# Fitting a minibinder to a Vibrio cyclic nucleotide-binding protein

The target is a cyclic nucleotide-binding domain-containing protein from Vibrio, possibly a single domain of it. Its site is mostly helical, with contributions from strands and loops.

Target sequence: MVESRFFRSLDKPTQNRLTLSAQSFRFEPQEFLLDSQSKWNTVFLLNSGSVRMYYLDRDGKEHNKAFFVDHAFFWPVTESLRNEPAGFFIESIESGSGWRWDFDVFKQTFTNENDWMTFSHLWMENVLAEKFNREKDWLQLSAAQRYVKLITLRPELKRLPNMHLASYIGVTPESFSRLKKSIPLTK

Starting binder, 69 residues: MRRVRRRIRRRREEGFFLFPDDFDLQFVYELLEEMRKKLIKMIENVEDEEEREELIEKLERVERLLAKF

Predicted structure:
């Protein structure tokens, strides 16, 4: 995640415009930040808490695609995310707080078009890399290995409910419980 | 987008991309297309030749990935 590094790389006037235009918000557990029928046109920076991004399959089963926790920065990186119904949810797990911007307001803080292009392209590269790493892990690693890798790279996720972690790893909660018992207690 | 979804599903069955679901495949395709468009604009506007060459290399990588869909 590069939100803090990205923010610091902006010139001071842009940092000030982002700070002045930010809308603070708070959320309780299980609160929707985005429902599936809405366009995602909000930029989020969490101060605290945790949220999950998930979709429902044909049978109504949830599939977790991403977690955002303390200090996470996430936003609709493509035009289709902003212009079409999302088809997924962003829902809190733990209560928290943060800042949000309407996308157009956020983009307009970048008065230099080149700065916007650089920011958005860098972020697109990071998101793409994450998706391909997840595909690679799916192809090469067992579910147990995927979980160990996940908590090694992001130890803060260990605090999340097992059912949400199981969904992200791609196993049932029962299989996840068995998987965790079979892992050596080294981390 | 529907023609892209059918092509993506066919590629998944052939083993080129094995994302956990069609949602990830569709998202990756749309992301690559936007990256391609953005890189083209950046190449048109950059004055520094070394920087332009770096952007062209990024564009070529994006286009190679798109060709797999």
């Amino acid at each position: 995640m590069v939100e803090s590094r990205f923010f610091r790389s902006l010139d001071k006037p842009t940092q000030n415009r982002l700070t002045l235009s930010a809308q603070s918000f708070r959320f309780e557990p299980q609160e929707f930040l985005l429902d599936s029928q809405s366009k995602w046109n909000t930029v989020f920076l969490l101060n605290s808490g945790s949220v999950r991004m998930y979709y429902l399959d044909r049978d109504g089963k949830e599939h977790n695609k991403a977690f955002f926790v303390d200090h996470a920065f996430f936003w609709p990186v493509t035009e289709s995310l902003r212009n079409e119904p999302a088809g997924f949810f962003i829902e809190s797990i733990e209560s928290g707080s943060g800042w949000r911007w309407d996308f157009d307001v956020f983009k307009q803080t970048f008065t230099n078009e080149n700065d916007w292009m650089t920011f958005s392209h860098l972020w697109m590269e990071n998101v793409l890399a994450e998706k391909f790493n997840r595909e690679k892990d799916w192809l090469q690693l067992s579910a147990a290995q995927r979980y160990v890798k996940l908590i090694t790279l992001r130890p803060e996720l260990k605090r999340l409910p097992n059912m949400h972690l199981a969904s992200y790893i791609g196993v049932t909660p029962e299989s996840f419980s068995r998987l965790k018992k079979s892992i050596p207690l080294t981390k | 987008m529907r023609r892209v979804r059918r092509r993506i599903r066919r590629r998944r069955e052939e083993g080129f991309f094995l994302f956990p679901d069609d949602f990830d495949l569709q998202f990756v395709y749309e992301l690559l297309e936007e990256m391609r468009k953005k890189l083209i604009k950046m190449i048109e506007n950059v004055e520094d030749e070394e920087e332009r060459e770096e952007l062209i290399e990024k564009l070529e990588r994006v286009e190679r990935l798109l060709a797999k869909f």

The binder's second helix lies along the target's nonpolar Met124, Val127, Leu128 and Phe132, and the loop preceding that helix meets the target's Glu135, Trp138 and Leu139. All structures here, and the binding outcomes drawn from them, are computed rather than measured. Each step makes substitutions in the template, meaning the best binder so far.

## The second helix and its preceding loop

What happens with tyrosine in place of Leu31 and tryptophan in place of Leu32, midway along the second helix? The predicted effect is strongly negative. Leu31 nestles among the target's Thr78, Met124, Val127 and Leu128, and Leu32 also touches that last residue. The variant cannot be placed reliably, so its contacts are unknown, but two bulky rings may overfill a space suited to leucines.

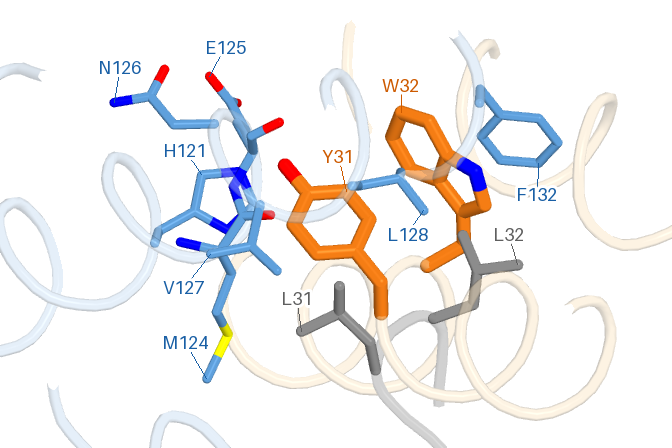
Tyrosine and tryptophan (orange) in place of Leu31 and Leu32 (gray), overlaid on the template's pose near target Met124, Val127 and Leu128 (blue). Only one of the repeated predictions is pictured each time, with dashes for its possible hydrogen bonds; the text counts only contacts that most of the models share.

How does the binder fare with arginine in place of Met1, at its terminus, and glycine in place of Pro20, in the loop? It is predicted to bind far more weakly. Met1 has no steady partner, whereas Pro20 rests against the target's Trp138. Glycine offers no side chain to pack with, which may matter, though no dependable complex emerges to show it.

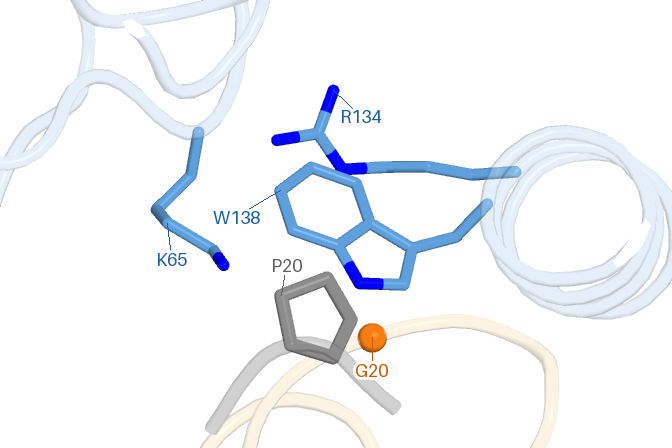
Glycine in place of Pro20, overlaid on the template's pose near target Arg134 and Trp138.

What about tryptophan in place of Phe27 and glycine in place of Leu39, both helical? The pair is predicted to be highly deleterious. Phe27 fits among the target's Val77, Leu81, Val127 and Lys131, while Leu39 leans on target His121. The new placement is uncertain; tryptophan could crowd its neighbours, and glycine could loosen the helix.

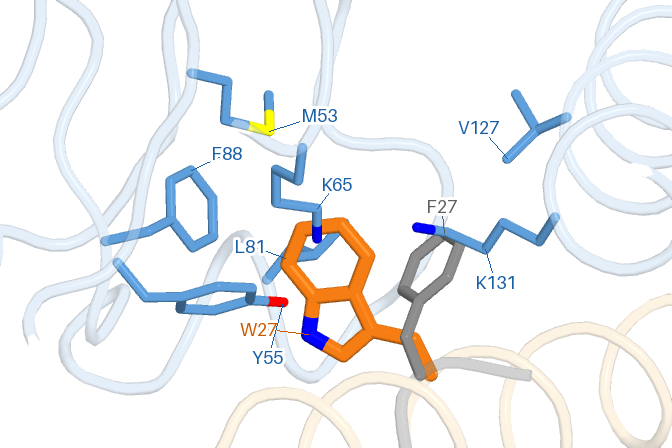
Tryptophan in place of Phe27, near target Leu81, Phe88, Val127 and Lys131.

What follows from threonine in place of both Phe16 and Glu34, with tryptophan in place of Met35? Predicted binding is much weaker, with no trustworthy arrangement. Phe16, in the loop, makes no steady contact. On the helix, Glu34 hydrogen-bonds to the backbone of target Glu79 despite their like charges, and Met35 lies among target His121, Met124, Glu125 and Leu128. Threonine may fall short, and a rigid ring may not reproduce methionine's fit.

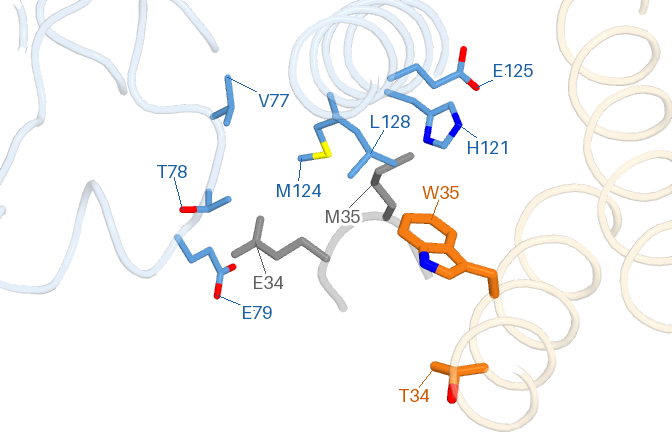
Tryptophan and threonine in place of Met35 and Glu34, overlaid on the template's pose near target Glu79, His121 and Met124.

How do tyrosine in place of Phe19, asparagine in place of Glu30 and phenylalanine in place of Leu31 perform? Their predicted effect is sharply negative. The loop's Phe19 contacts target Lys131, Phe132 and Glu135, while the helix's Glu30 hydrogen-bonds to target Ser80. A ring at position 31 again raises the possibility of crowding, but the complex is too uncertain to assign blame.

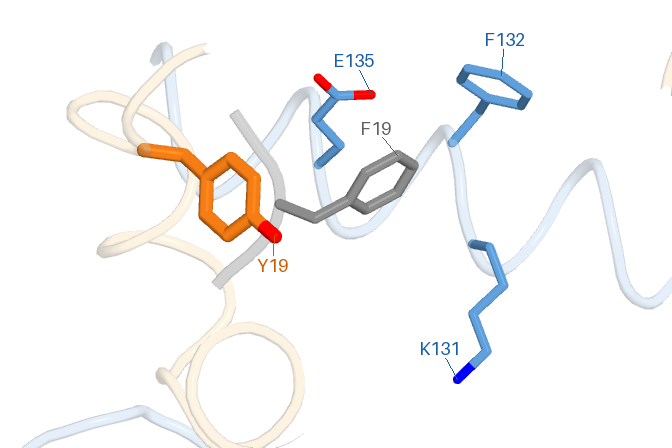
Tyrosine in place of Phe19, overlaid on the template's pose near target Lys131, Phe132 and Glu135.

What comes of valine in place of Leu18 and asparagine in place of Met35? The variant is predicted to bind much more weakly. Leu18, in the loop, touches target Leu139 and forms a backbone hydrogen bond with target Glu135. The new contacts are unresolved, but short, polar asparagine plausibly lacks the flexible nonpolar reach of Met35.

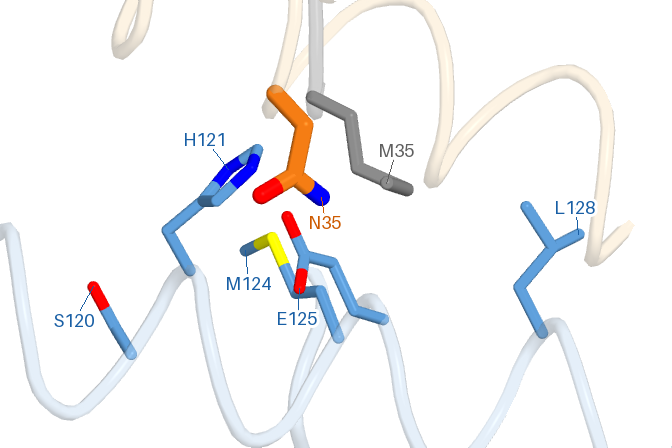
Asparagine in place of Met35, overlaid on the template's pose near target His121, Met124 and Leu128.

What is the effect of asparagine in place of Asp24, early in the helix, and phenylalanine in place of Leu39? They are predicted to be severely deleterious, leaving no reliable placement. Asp24 forms salt bridges with the target's Lys65 and Lys131, which a neutral amide cannot do. Phenylalanine might also sit awkwardly against target His121.

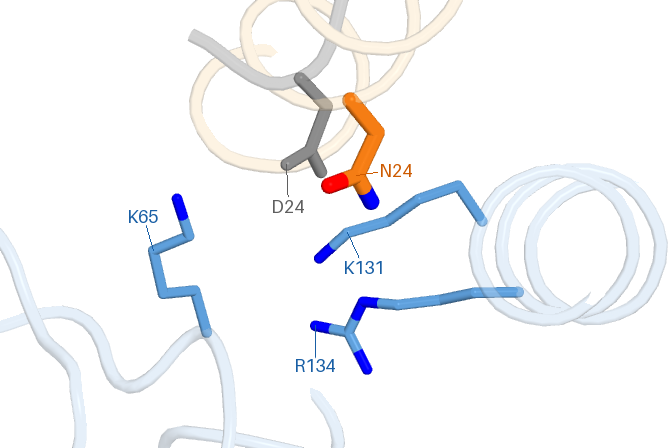
Asparagine in place of Asp24, near target Lys65, Lys131 and Arg134.

How does the helix respond to arginine in place of both Phe23 and Lys38, plus tyrosine in place of Glu34? The predicted effect is strongly negative. Phe23 meets the target's aromatic Tyr55 and Phe88, Glu34 lies against target Thr78, Glu79 and Met124, and Lys38 runs along target Met117 and Met124. A charge may suit the aromatic patch poorly, although no credible complex confirms this.

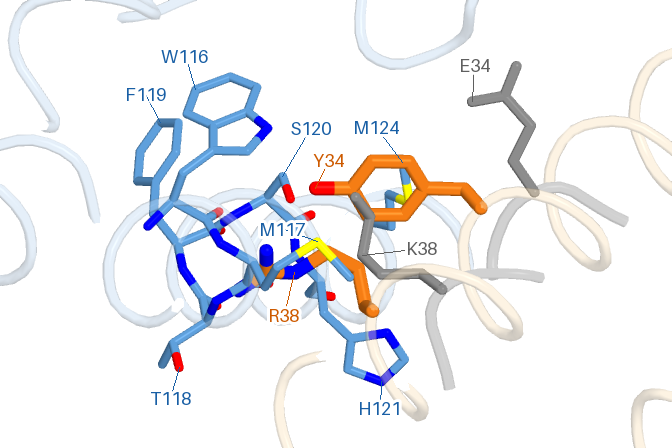
Tyrosine and arginine in place of Glu34 and Lys38, overlaid on the template's pose near target Met117, His121 and Met124.

What if valine in place of Leu18 is paired with arginine in place of Phe23? Far weaker binding is predicted, and the starting design remains the template. The substitutions alter the partners of target Leu139, Tyr55 and Phe88, and the resulting contacts cannot be determined. Each has appeared in another losing combination, but neither alone.

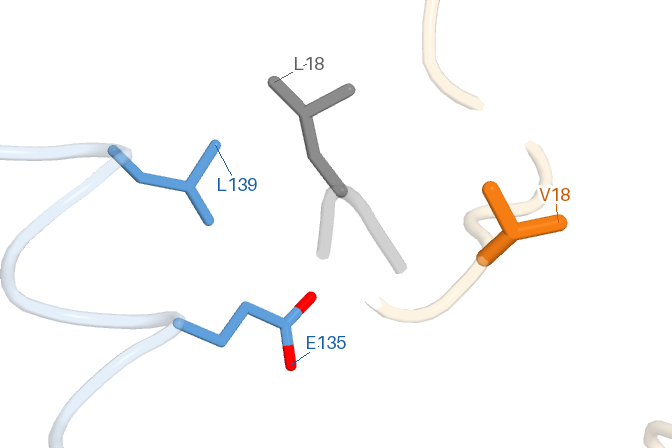
Valine in place of Leu18, overlaid on the template's pose near target Glu135 and Leu139.

## The loop and the far end of the helix

What results from proline in place of Leu18, glycine in place of Phe19 and asparagine in place of Lys38? This variant is predicted to bind more tightly and becomes the template, carrying all three forward. The binder shifts: Pro18 and Gly19 give up the old loop contacts and only graze target Trp138, while Asn38 just brushes target Met117, Ser120, His121 and Met124. Binder Glu30 also approaches the like-charged target Glu84. These contacts do not explain the gain.

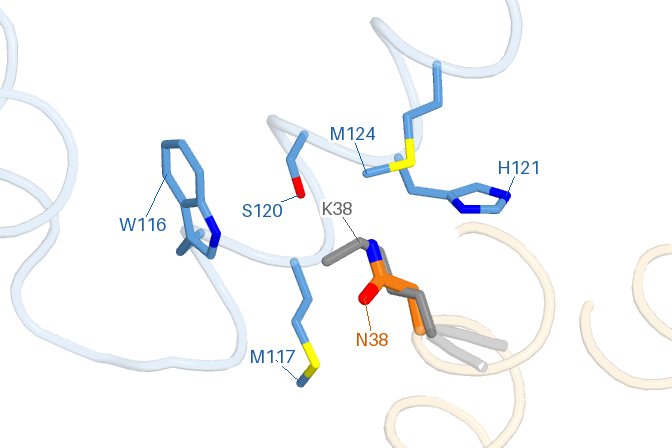
Asparagine in place of Lys38, near target Met117, Ser120, His121 and Met124.

How does this template take tryptophan in place of Phe16 and tyrosine in place of Leu39? The predicted effect is negative. Trp16 skims target Trp138, where Phe16 has no steady partner. Tyr39 keeps leucine's contact with target His121 and adds hydrogen bonds to it and to target Glu125. Such bonds may bring little benefit when they merely replace bonds to water.

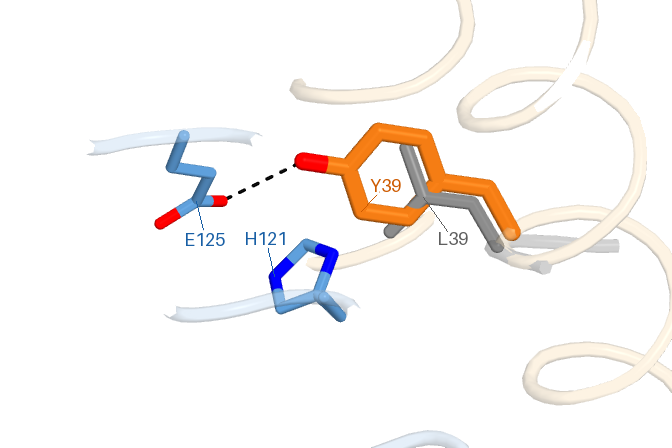
Tyrosine in place of Leu39, near target His121 and Glu125.

What happens with tyrosine in place of Glu14, asparagine in place of Phe27 and phenylalanine in place of Asn38? The set is predicted to be highly deleterious. Position 14, in the first helix, remains without a steady contact. Phe38 now packs against target Met117, Ser120 and Met124, but Asn27 loses target Val77 and Val127 and scarcely reaches target Leu81 and Lys131. Vacating that largely nonpolar pocket probably outweighs the added packing.

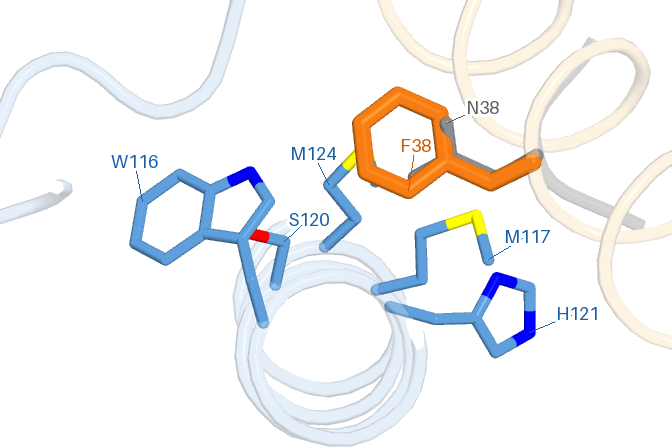
Phenylalanine in place of Asn38, near target Met117, Ser120 and Met124.

## The central contacts and their flanks

What do asparagine in place of Gly15, tryptophan in place of Phe27 and isoleucine in place of Leu65 produce? The binder is predicted to bind far more weakly. Loop position 15 has no steady partner either way. As the binder shifts, Trp27 keeps target Leu81, Val127 and Lys131 but loses Val77, and Ile65, in the third helix, loses target Phe132. Binder Glu34 is no longer close to the like charge of target Glu79, yet side-chain shape seems to count for more.

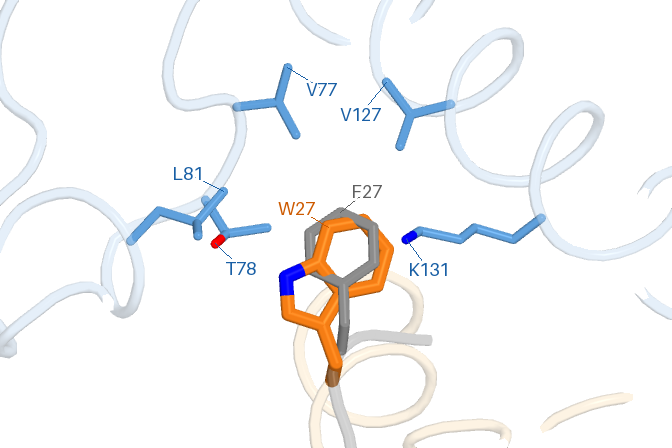
Tryptophan in place of Phe27, near target Val77, Leu81, Val127 and Lys131.

How about valine in place of Pro20, tryptophan in place of Leu32 and histidine in place of Lys41? The predicted effect is strongly negative, with no dependable placement. In the template, Pro20 touches target Glu135 and Trp138, Leu32 touches target Leu128, and Lys41 rests on target Met117 while forming a salt bridge with target Glu113. Mostly neutral histidine would probably forfeit that bridge, and Trp32 appears in a second large loss, but the causes remain entangled.

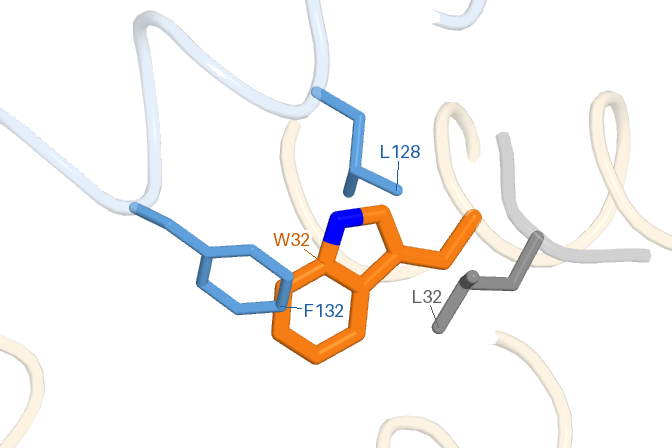
Tryptophan in place of Leu32, overlaid on the template's pose near target Leu128 and Phe132.

What follows from tyrosine in place of Phe16, arginine in place of Phe17 and glycine in place of Lys58? Together they are predicted to be about neutral, so the template stands. Position 16 still lacks a steady partner, and its loop neighbour trades target Gly170 for Trp138. In the third helix, Gly58 loses the salt bridge to target Glu125. Either that bridge contributes little or the loop compensates.

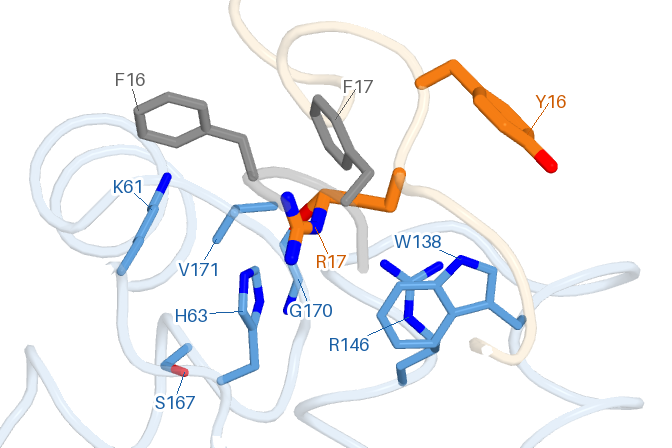
Arginine and tyrosine in place of Phe17 and Phe16, near target Trp138, Arg146 and Gly170.

How do glutamate in place of Asp22 and tyrosine in place of Leu39, both in the second helix, compare with the template? Weaker binding is predicted. Neither acid at position 22 engages the target steadily. Tyr39 retains target His121 and hydrogen-bonds to target Glu125. The binder shifts, so that its Glu30 packs against target Ser80 and its Glu34 leaves the charge of target Glu79, but its Val28 loses target Phe132. Tyr39 is the likely culprit, being common to two losses, though it is never tested alone.

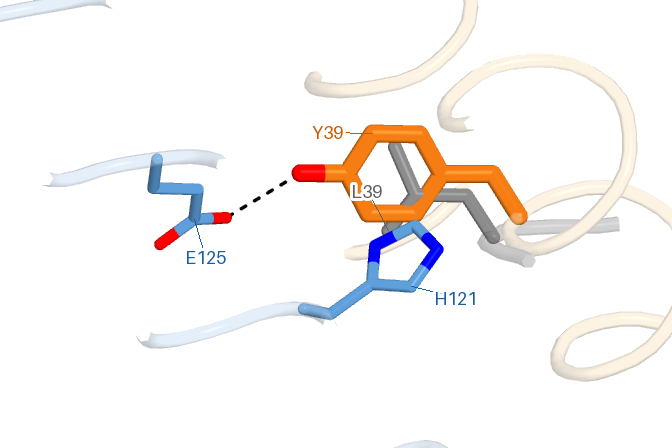
Tyrosine in place of Leu39, beside target His121 and Glu125.

What comes of methionine in place of Pro20 and lysine in place of Glu53? The pair is predicted to be beneficial, and both enter the template. Where proline touches target Glu135 and Trp138, Met20 reaches target Lys131, Phe132 and Glu135, the patch originally covered by binder Phe19. The binder's Phe17 gains target Phe132 and its Gly19 forms a backbone hydrogen bond with target Glu135, although its Phe27 and Val28 lose target Leu81 and Phe132, respectively. Position 53, in the third helix, has no steady contact before or after. Methionine's long, pliable side chain is therefore the likelier cause, but the charge reversal may contribute.

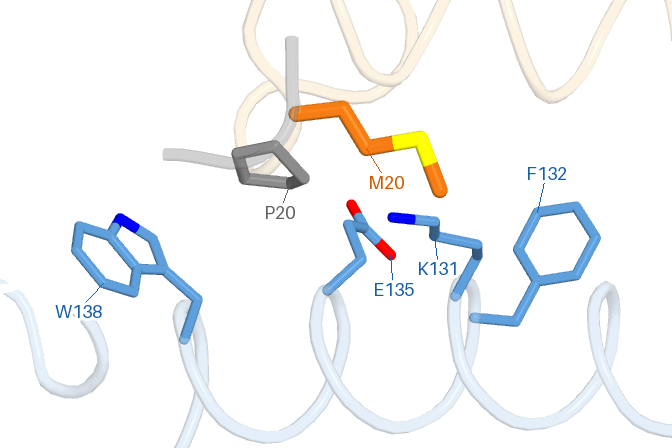
Methionine in place of Pro20, near target Lys131, Phe132, Glu135 and Trp138.

## The whole interface

This template is the best design overall and is predicted to bind far more tightly than the start. It carries Pro18, Gly19, Met20, Asn38 and Lys53.

Final sequence: MRRVRRRIRRRREEGFFPGMDDFDLQFVYELLEEMRKNLIKMIENVEDEEERKELIEKLERVERLLAKF

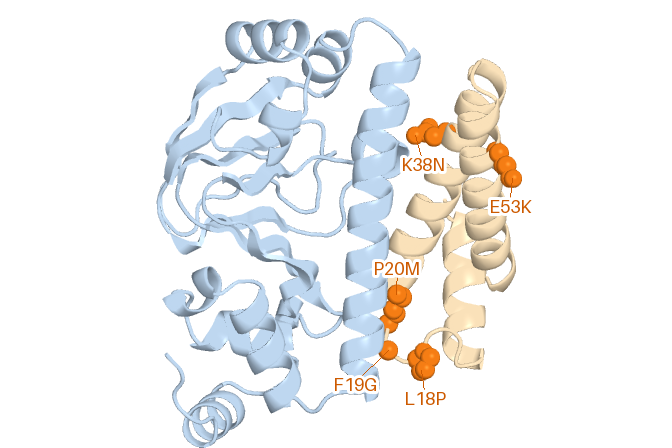
The final complex, with the target pale blue, the binder pale orange and the side chains that differ from the start as orange spheres.

The predictions favor a closely fitted nonpolar face on the binder's second helix: Phe23 against target Tyr55 and Phe88, Phe27 against target Val77 and Val127, Leu31, Leu32 and Met35 around target Leu128, and Leu39 against target His121. They also favor keeping the acidic Asp24 between target Lys65 and Lys131, and Glu34 by the backbone of target Glu79; in the final complex Glu34 also pairs with target Arg82. In the loop, the favored run is proline, glycine and methionine, presenting backbone to target Glu135 and a long nonpolar side chain to target Phe132.

The predictions disfavor combinations that put rings at binder positions 31, 32, 35 or 39, tryptophan at 27, polar residues at 23, 27 or 35, glycine at 39, or glycine or valine at 20. Because every step changes several residues, these preferences are inferences, but together they favor preserving the helix's fit over adding bulk or hydrogen bonds.